# Reading a minibinder's interface with a serine aminopeptidase

The target is a serine aminopeptidase S33 domain-containing protein from Acidobacteriota.

Target sequence: MLVDLPAGRPRAGVVFAHPLPTEGGTMHTKVVYQSAKALARIGCVVLRFNFRGVGLSAGTWDRGRGELDDYRAALAFMAEQHPGLEIWAAGFSFGAYIATTAGADDERVCALIAIAPPVDRYEFASVKLSEKPKFIIHGERDELISITLVRHFYAQLREPRELVEIDRANHLFDGQASEVGEALVDLLEDFSCTKP

Starting minibinder: QFERRMYADASARFTTPSGSQIDAYIYDDSEGILVAVEILRDGVQIAVEAEFVDDEIVDSDLEGLTDEELAVLDSFLAEYRREKAAQ

The two are predicted to dock like this:
Amino acid sequence: MLVDLPAGRPRAGVVFAHPLPTEGGTMHTKVVYQSAKALARIGCVVLRFNFRGVGLSAGTWDRGRGELDDYRAALAFMAEQHPGLEIWAAGFSFGAYIATTAGADDERVCALIAIAPPVDRYEFASVKLSEKPKFIIHGERDELISITLVRHFYAQLREPRELVEIDRANHLFDGQASEVGEALVDLLEDFSCTKP
Amino acid sequence: QFERRMYADASARFTTPSGSQIDAYIYDDSEGILVAVEILRDGVQIAVEAEFVDDEIVDSDLEGLTDEELAVLDSFLAEYRREKAAQ
Repeated sequence: MLVDLPAGRPRAGVVFAHPLPTEGGTMHTKVVYQSAKALARIGCVVLRFNFRGVGLSAGTWDRGRGELDDYRAALAFMAEQHPGLEIWAAGFSFGAYIATTAGADDERVCALIAIAPPVDRYEFASVKLSEKPKFIIHGERDELISITLVRHFYAQLREPRELVEIDRANHLFDGQASEVGEALVDLLEDFSCTKP
Repeated sequence: QFERRMYADASARFTTPSGSQIDAYIYDDSEGILVAVEILRDGVQIAVEAEFVDDEIVDSDLEGLTDEELAVLDSFLAEYRREKAAQ
């Protein structure tokens, strides 16, 4: 695992899930890297980890079931290392599904962050029912997960909710991963879960 | 020679003469090159990253790598750059 530290005392902990393992996703994937650096700049401690069977992590791909348990273990680790710190669940693509699904149902998590959520592959049922603050970032020209589908998904979410569309960006945010980081700064630099 | 996947422009596995196991990745786009390595050395896991823009390091955390491990990283990046330049 990797931990990105803020300059001062952490204001929040972020547990960040990487994209689809079977397609080469790791905790180093460009969007994950850029997002973690951006979140650290606004005062977050960010935990990056590899799902089972990725990099040096033991085990094998479990089609999202075991990966939920991997995420919950990372949440527990963050809570143990930073008792009392508010925790935000974040992920990219497949990782967005895992992080927001686990986070919606976990009392330790107070905010949900989804980058390029695969809303055509997964139902996101617990996310749709959640009243936790939800922050969605998506590429306008995403060729795998249509922006039209994401706008429809967004309309089904309960408040609080925010959607940022990255102009001209595809699913991978090629050449624009830093813009995902800047969108996170814009959304979250003045955000705190301690305000109802 | 390198495996290209949706989320990684190159990946490879190495073992150093001293027995360190290395998984290495390159992420390359118009914003720069990110080189990442995960190392298993004597049961200890180490992960490091280096970001390059216009061939200059702009961010790195390569502390704790042995000379053998650094040589693998350098060779991997150099080979990737040669293959990219030939395209």

All structures and outcomes here are model predictions, and none has been measured in an experiment.

## The binder's Y7 loop and neighboring sheet

What does Y7M+A36L do to the starting binder, our first reference? The binder's loop residue Y7 nestles among target residues including P19, F92 and L172 and hydrogen-bonds to S93 and H171, while its A36 rests against target H28. The design ranks far worse. M7 only grazes target G24, whereas L36 still meets H28. Losing the anchored tyrosine is the likelier cause, though the substitutions are not tested separately.

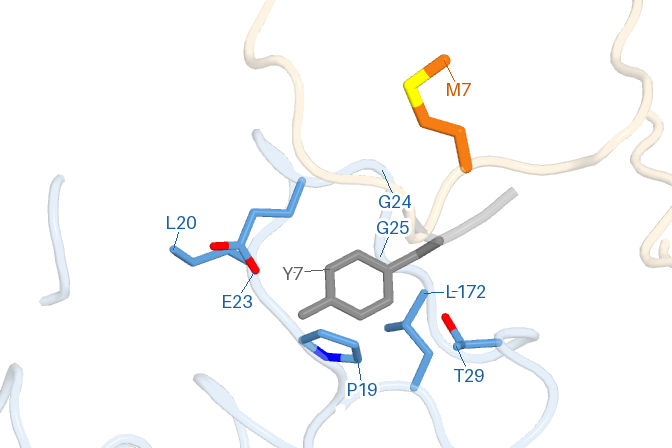
Y7M near target P19, L20, E23, G24, G25, T29 and L172, with the old side chain gray, the new one orange and target residues blue. Each close-up shows one of several predicted models, with close polar atoms joined by dashes; only those that persist from model to model count as bonds in the text.

How does the binder respond to L40E+Q45E+A78E? Its L40 and Q45 touch target L56 from adjacent strands, and its helical A78 has no steady partner. Predicted binding is about the same, so the reference stays. E40 and E45 still reach L56, perhaps because glutamate's carbon stem is enough for this contact.

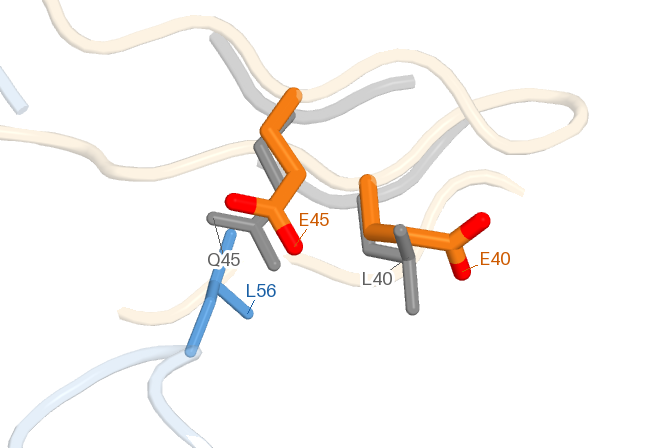
L40E and Q45E beside target L56.

What happens when Y25F removes a hydroxyl from the binder's second strand? Y25 lies against target T26. The ranking hardly moves. F25 keeps that contact, suggesting that the ring does the work in this design.

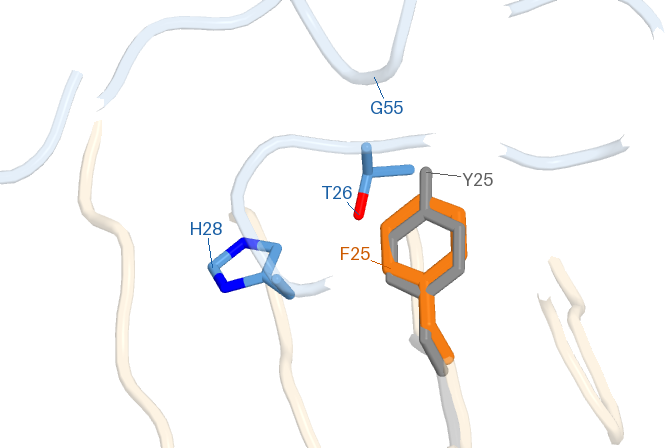
Y25F with target T26, H28 and G55.

## The strands facing target H28

How does an aromatic ring fare in E38F? E38, on the binder's third strand, hydrogen-bonds to target H28, N50 and the backbone of L56. The substitution is predicted to impair binding severely. F38 touches a broader patch of the target, including T26, M27 and G55, but cannot form those hydrogen bonds. Extra contact apparently does not pay for covering polar groups with a bulky nonpolar ring.

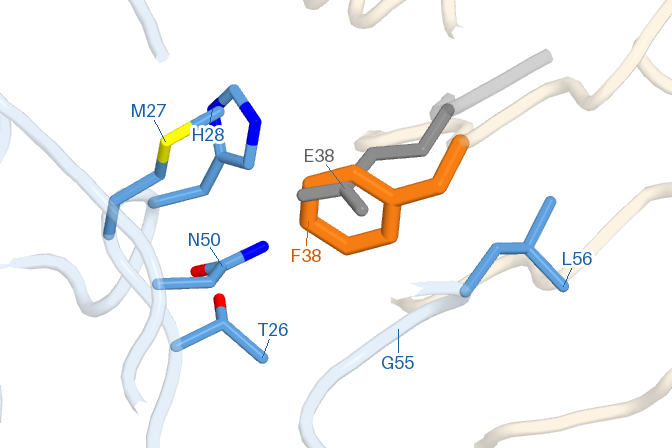
E38F among target T26, M27, H28, N50, G55 and L56.

What about V37M+E38D, which shortens the same acid? The binder's V37 has no steady target contact, unlike its hydrogen-bonding neighbor E38. This design outperforms the reference in silico and replaces it. D38 keeps the bonds to target H28 and N50 but gives up the one to L56's backbone, and M37 just brushes H28. The shorter acid may hold its partners with less flexibility to lose, although either substitution could be responsible.

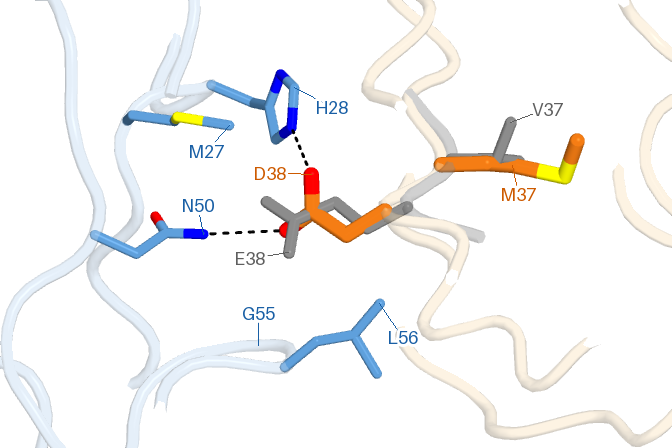
V37M and E38D near target M27, H28, N50, G55 and L56.

What follows when E49N swaps an acid for a shorter, neutral amide? E49, on the binder's fourth strand, forms a salt bridge with target R48, hydrogen-bonds to H28 and touches L2 and Y33. The change is computed to be unfavorable. N49 hydrogen-bonds to H28 and R48, but the charge pairing and the L2 contact are gone, so both charge and reach may matter.

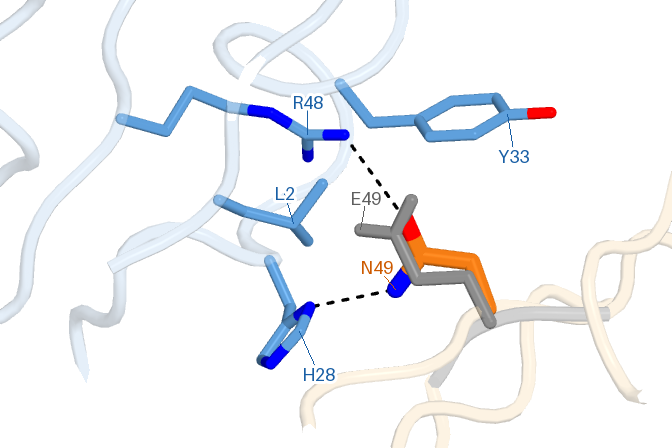
E49N with target L2, H28, Y33 and R48.

Where does R13T+A47H land? The binder's R13, on the first strand, skims target G55, and its A47, on the fourth, sits against target L2. The design ranks level with the reference. T13 has no steady partner, while H47 meets target L2 and M27. Binder E49 loses its own contact with L2, so the gains and losses may cancel.

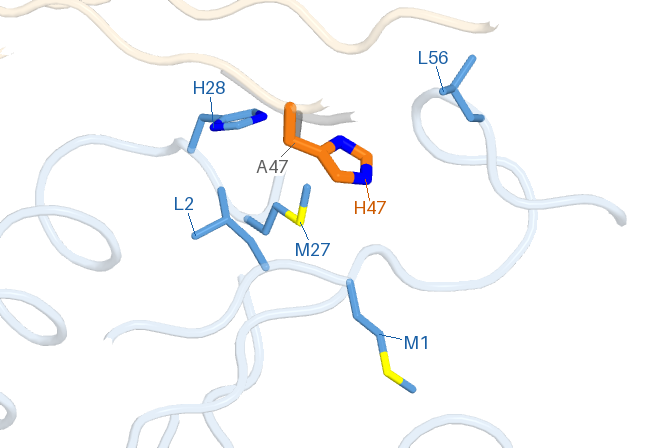
A47H near target M1, L2, M27, H28 and L56.

## The binder's loops and their neighbors

What is the effect of E31S+G32I? The binder's loop residue E31 lies along target G175 to S178, hydrogen-bonding to A177 and S178, and the backbone of its G32 bonds to target K30. Predicted binding is essentially unchanged. S31 lets go of the target, and I32 only grazes target Q34. Binder D28 now bonds to K30, and binder D29 to the backbone of target Q176 and A177, which may compensate.

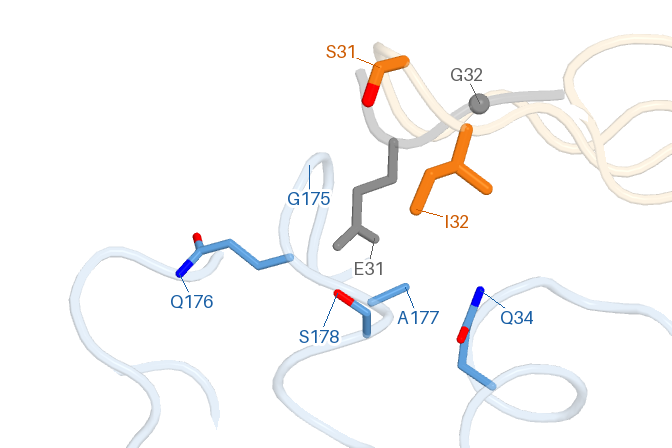
E31S and G32I with target Q34, G175, Q176, A177 and S178.

How does Y7R+Y27R+E51I compare? The binder's Y7 fills the pocket by target S93 and H171, while in its sheet Y27 hydrogen-bonds to target T26 and E51 to target Y33. The design underperforms by a wide margin in silico. R7 only skims target T22 to G24. R27 and I51 stay in contact but lose the original hydrogen bonds. A flexible, charged arginine is probably a poor stand-in for the ring at position 7, though the other substitutions may contribute.

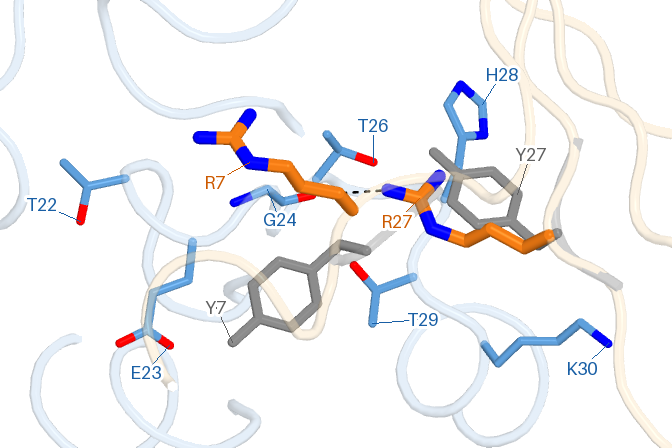
Y7R and Y27R near target T22, E23, G24, T26, H28, T29 and K30, with the old binder laid onto the new pose.

What do smaller polar side chains do in Y7Q+D38S? They replace the binder's pocket-filling Y7 and the acid bonded to target H28 and N50. The pair is predicted to diminish binding. Q7 scarcely reaches target E23 and G24, and S38 keeps only the contact with target L56. Both sites lose their hydrogen bonds, so either could explain the drop.

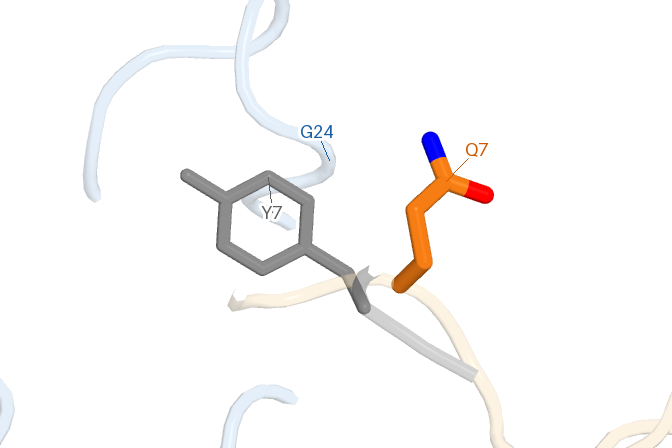
Y7Q beside target G24, with the old binder laid onto the new pose.

## The sheet across target R48, L56 and T26

What comes of trimming side chains with I39V+E49D? The binder's I39 lightly touches target L56, and its E49 spans target L2, H28, Y33 and R48. The design ranks far worse. V39 behaves much as before, and D49 keeps the salt bridge but loses L2. Farther away, binder Y7 loses target F92 and S93. The shorter acid may shift how the binder sits, although a role for I39V cannot be excluded.

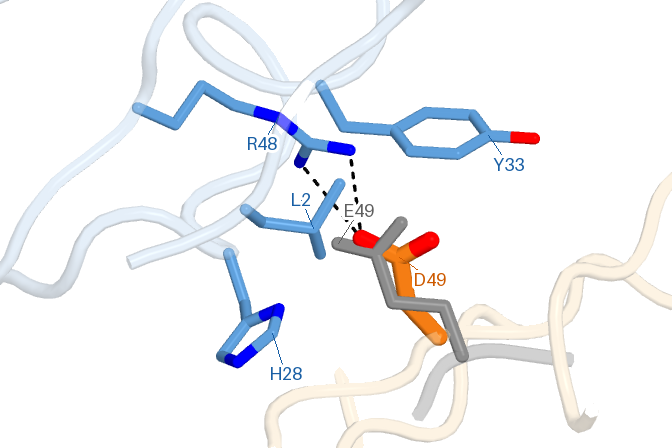
E49D among target L2, H28, Y33 and R48.

What happens when D23A removes a charge from the binder's second strand? D23 rests against target G55. The substitution is predicted to boost binding, and this design becomes the reference. A23 touches both G55 and L56 of the target, and binder R13 and Y25 gain hydrogen bonds to G55's backbone, though binder L40 loses L56. A small, nonpolar side chain probably lets the sheet settle against a loop that offers an acid no positive partner.

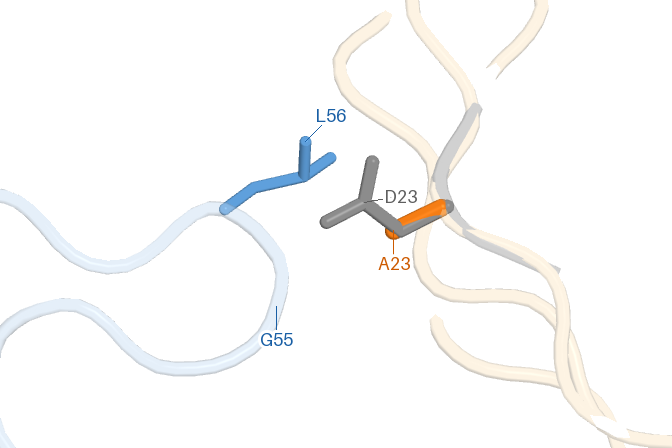
D23A against target G55 and L56.

How does Y27F+A36S+D38A fare? The binder's Y27 hydrogen-bonds to target T26, its A36 touches target H28, and its D38 bonds to H28 and N50. The combination is computed to be unfavorable. F27 and S36 keep their neighbors and A38 still meets target L56, but the hydrogen bonds from positions 27 and 38 disappear. Losing the acid is a plausible cause, consistent with E38F, but is not isolated here.

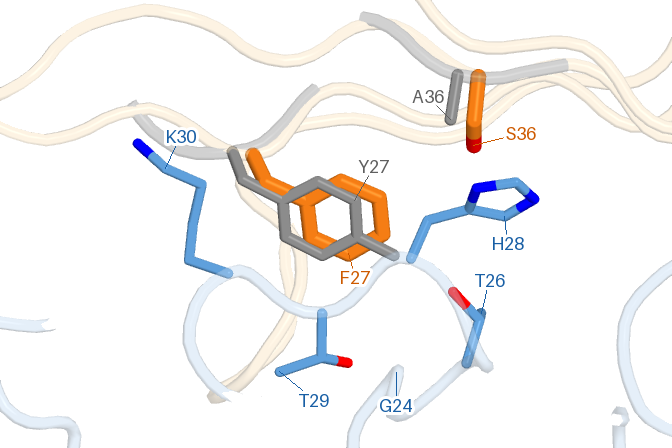
Y27F and A36S near target G24, T26, H28, T29 and K30.

## Around target E23 and K30

What does M6V+D59E change? The binder's loop residue M6 touches target L144 and L172 and pairs backbones with target E23, while its D59, on the fifth strand, hydrogen-bonds to target Y33. The design ranks about the same. V6 loses the leucines but keeps the backbone bond, and E59 only brushes target Y33 and K37. At position 6, the backbone may matter more than the side chain.

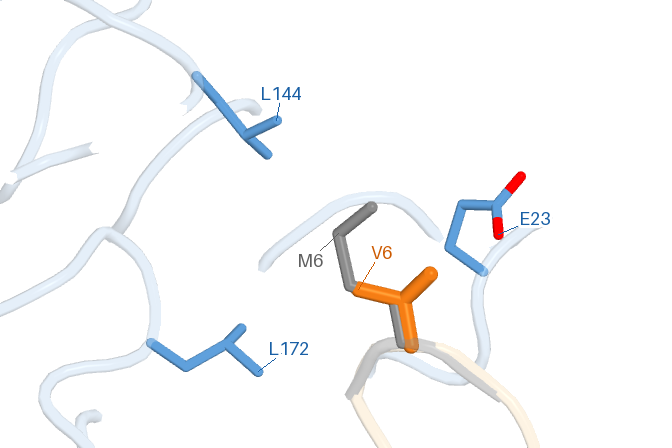
M6V with target E23, L144 and L172.

What about D28Y, on the binder's second strand? D28 makes only glancing contact with target K30. The substitution is computed to be strongly unfavorable. The binder can no longer be placed reliably on the target, so there are no new contacts to interpret, and the slight original contact does not explain the loss.

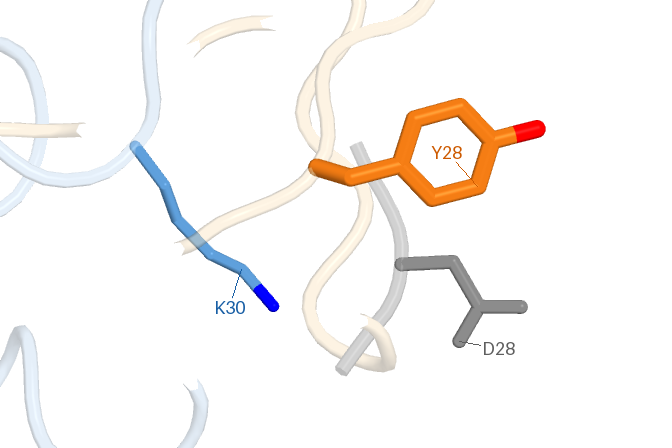
D28Y beside target K30, with the variant laid onto the earlier design's pose.

Where does R5S+Q21A+D61N rank? The binder's loop residue R5 lies over target E23 and G24 and bonds to T22's backbone. Its Q21 grazes target L56, and its D61 has no steady partner. The design is predicted to improve binding and becomes the reference. S5 bonds to E23's backbone, while A21 and N61 only skim target L56 and L2, respectively. Binder E51 gains a hydrogen bond to target Q34, and binder D59 a salt bridge with target K37. This suggests a subtle reseating, which cannot be credited to any one substitution.

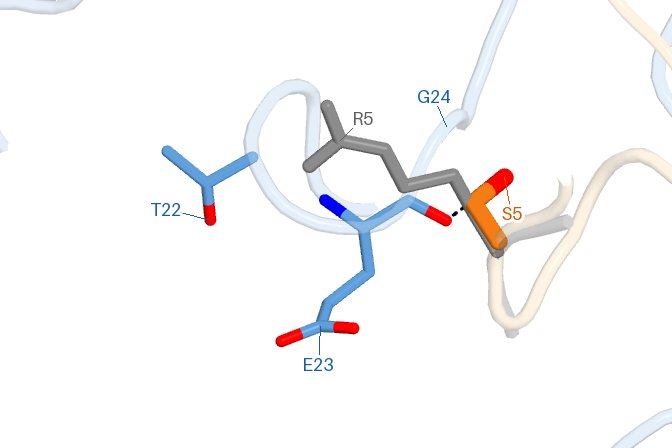
R5S near target T22, E23 and G24.

How does a nonpolar side chain do in D29L? D29, on the binder's second strand, forms a salt bridge with target K30 and bonds to G175's backbone, but also sits near the negatively charged target D174. The change is computed to be roughly neutral. L29 lightly touches target K30, Y33 and Q34, and binder S30 takes over the bond to G175. Relief from repulsion may help offset the lost salt bridge.

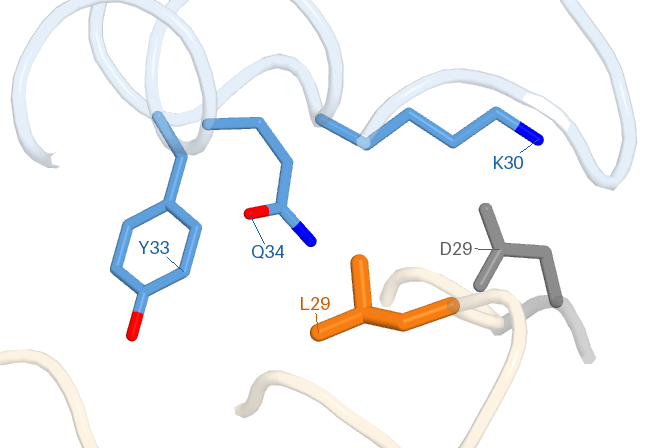
D29L with target K30, Y33 and Q34, with the old binder laid onto the new pose.

What results from Y27F+M37L+D74E? The binder's Y27 bonds to target T26 and lies along H28 to K30, its M37 brushes H28, and its helical D74 has no steady contact. The ranking is about even, and the reference stays. F27 keeps its place along H28 to K30 without the T26 bond, while L37 and E74 behave like their predecessors. The hydroxyl seems dispensable, which points toward D38A or A36S as the cause of the drop with Y27F+A36S+D38A.

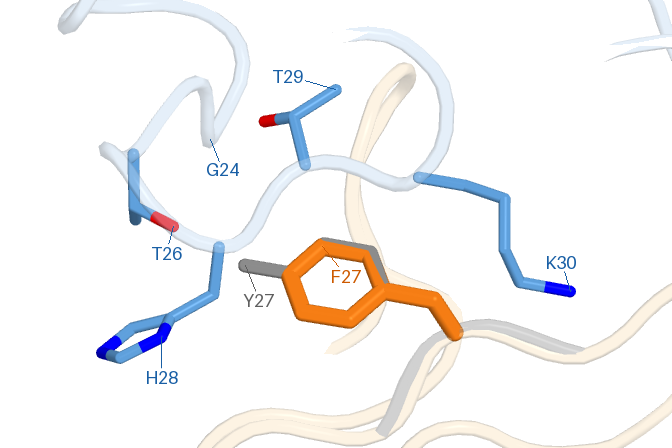
Y27F alongside target G24, T26, H28, T29 and K30.

## The whole interface

The best design carries R5S+Q21A+D23A+V37M+E38D+D61N. It ranks far better than the start, and its interface is predicted with confidence.

Final sequence: QFERSMYADASARFTTPSGSAIAAYIYDDSEGILVAMDILRDGVQIAVEAEFVDDEIVDSNLEGLTDEELAVLDSFLAEYRREKAAQ

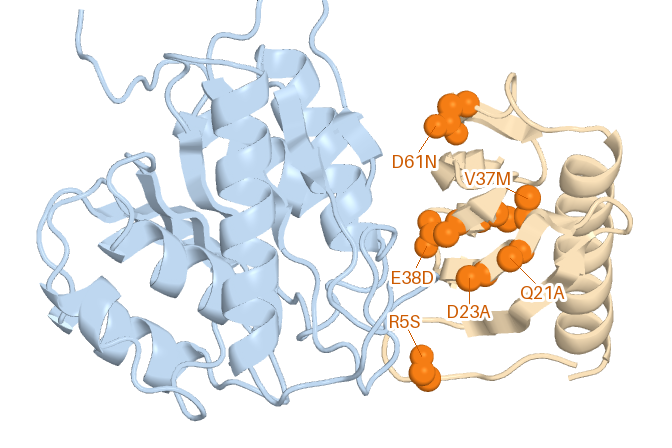
The final complex, with the target pale blue, the binder pale orange and side chains that differ from the start as orange spheres.

The predictions favor a binder with tyrosine at position 7, its ring among target P19, F92 and L172 and its hydroxyl reaching S93 and H171. They also favor acids of different lengths around target H28: aspartate at binder position 38, facing N50, and glutamate at 49, reaching R48 and L2. Binder position 23 does better with a small, nonpolar alanine against target G55 and L56. Serine at 5 belongs to a favorable combination, though its own share is unknown.

Either tyrosine or phenylalanine is tolerated at binder positions 25 and 27, and positions 6, 29, 31, 40 and 45 accept the quite different side chains tried there. The predictions argue against replacing the binder's Y7, removing the acid at 38, shortening E49 or putting tyrosine at 28.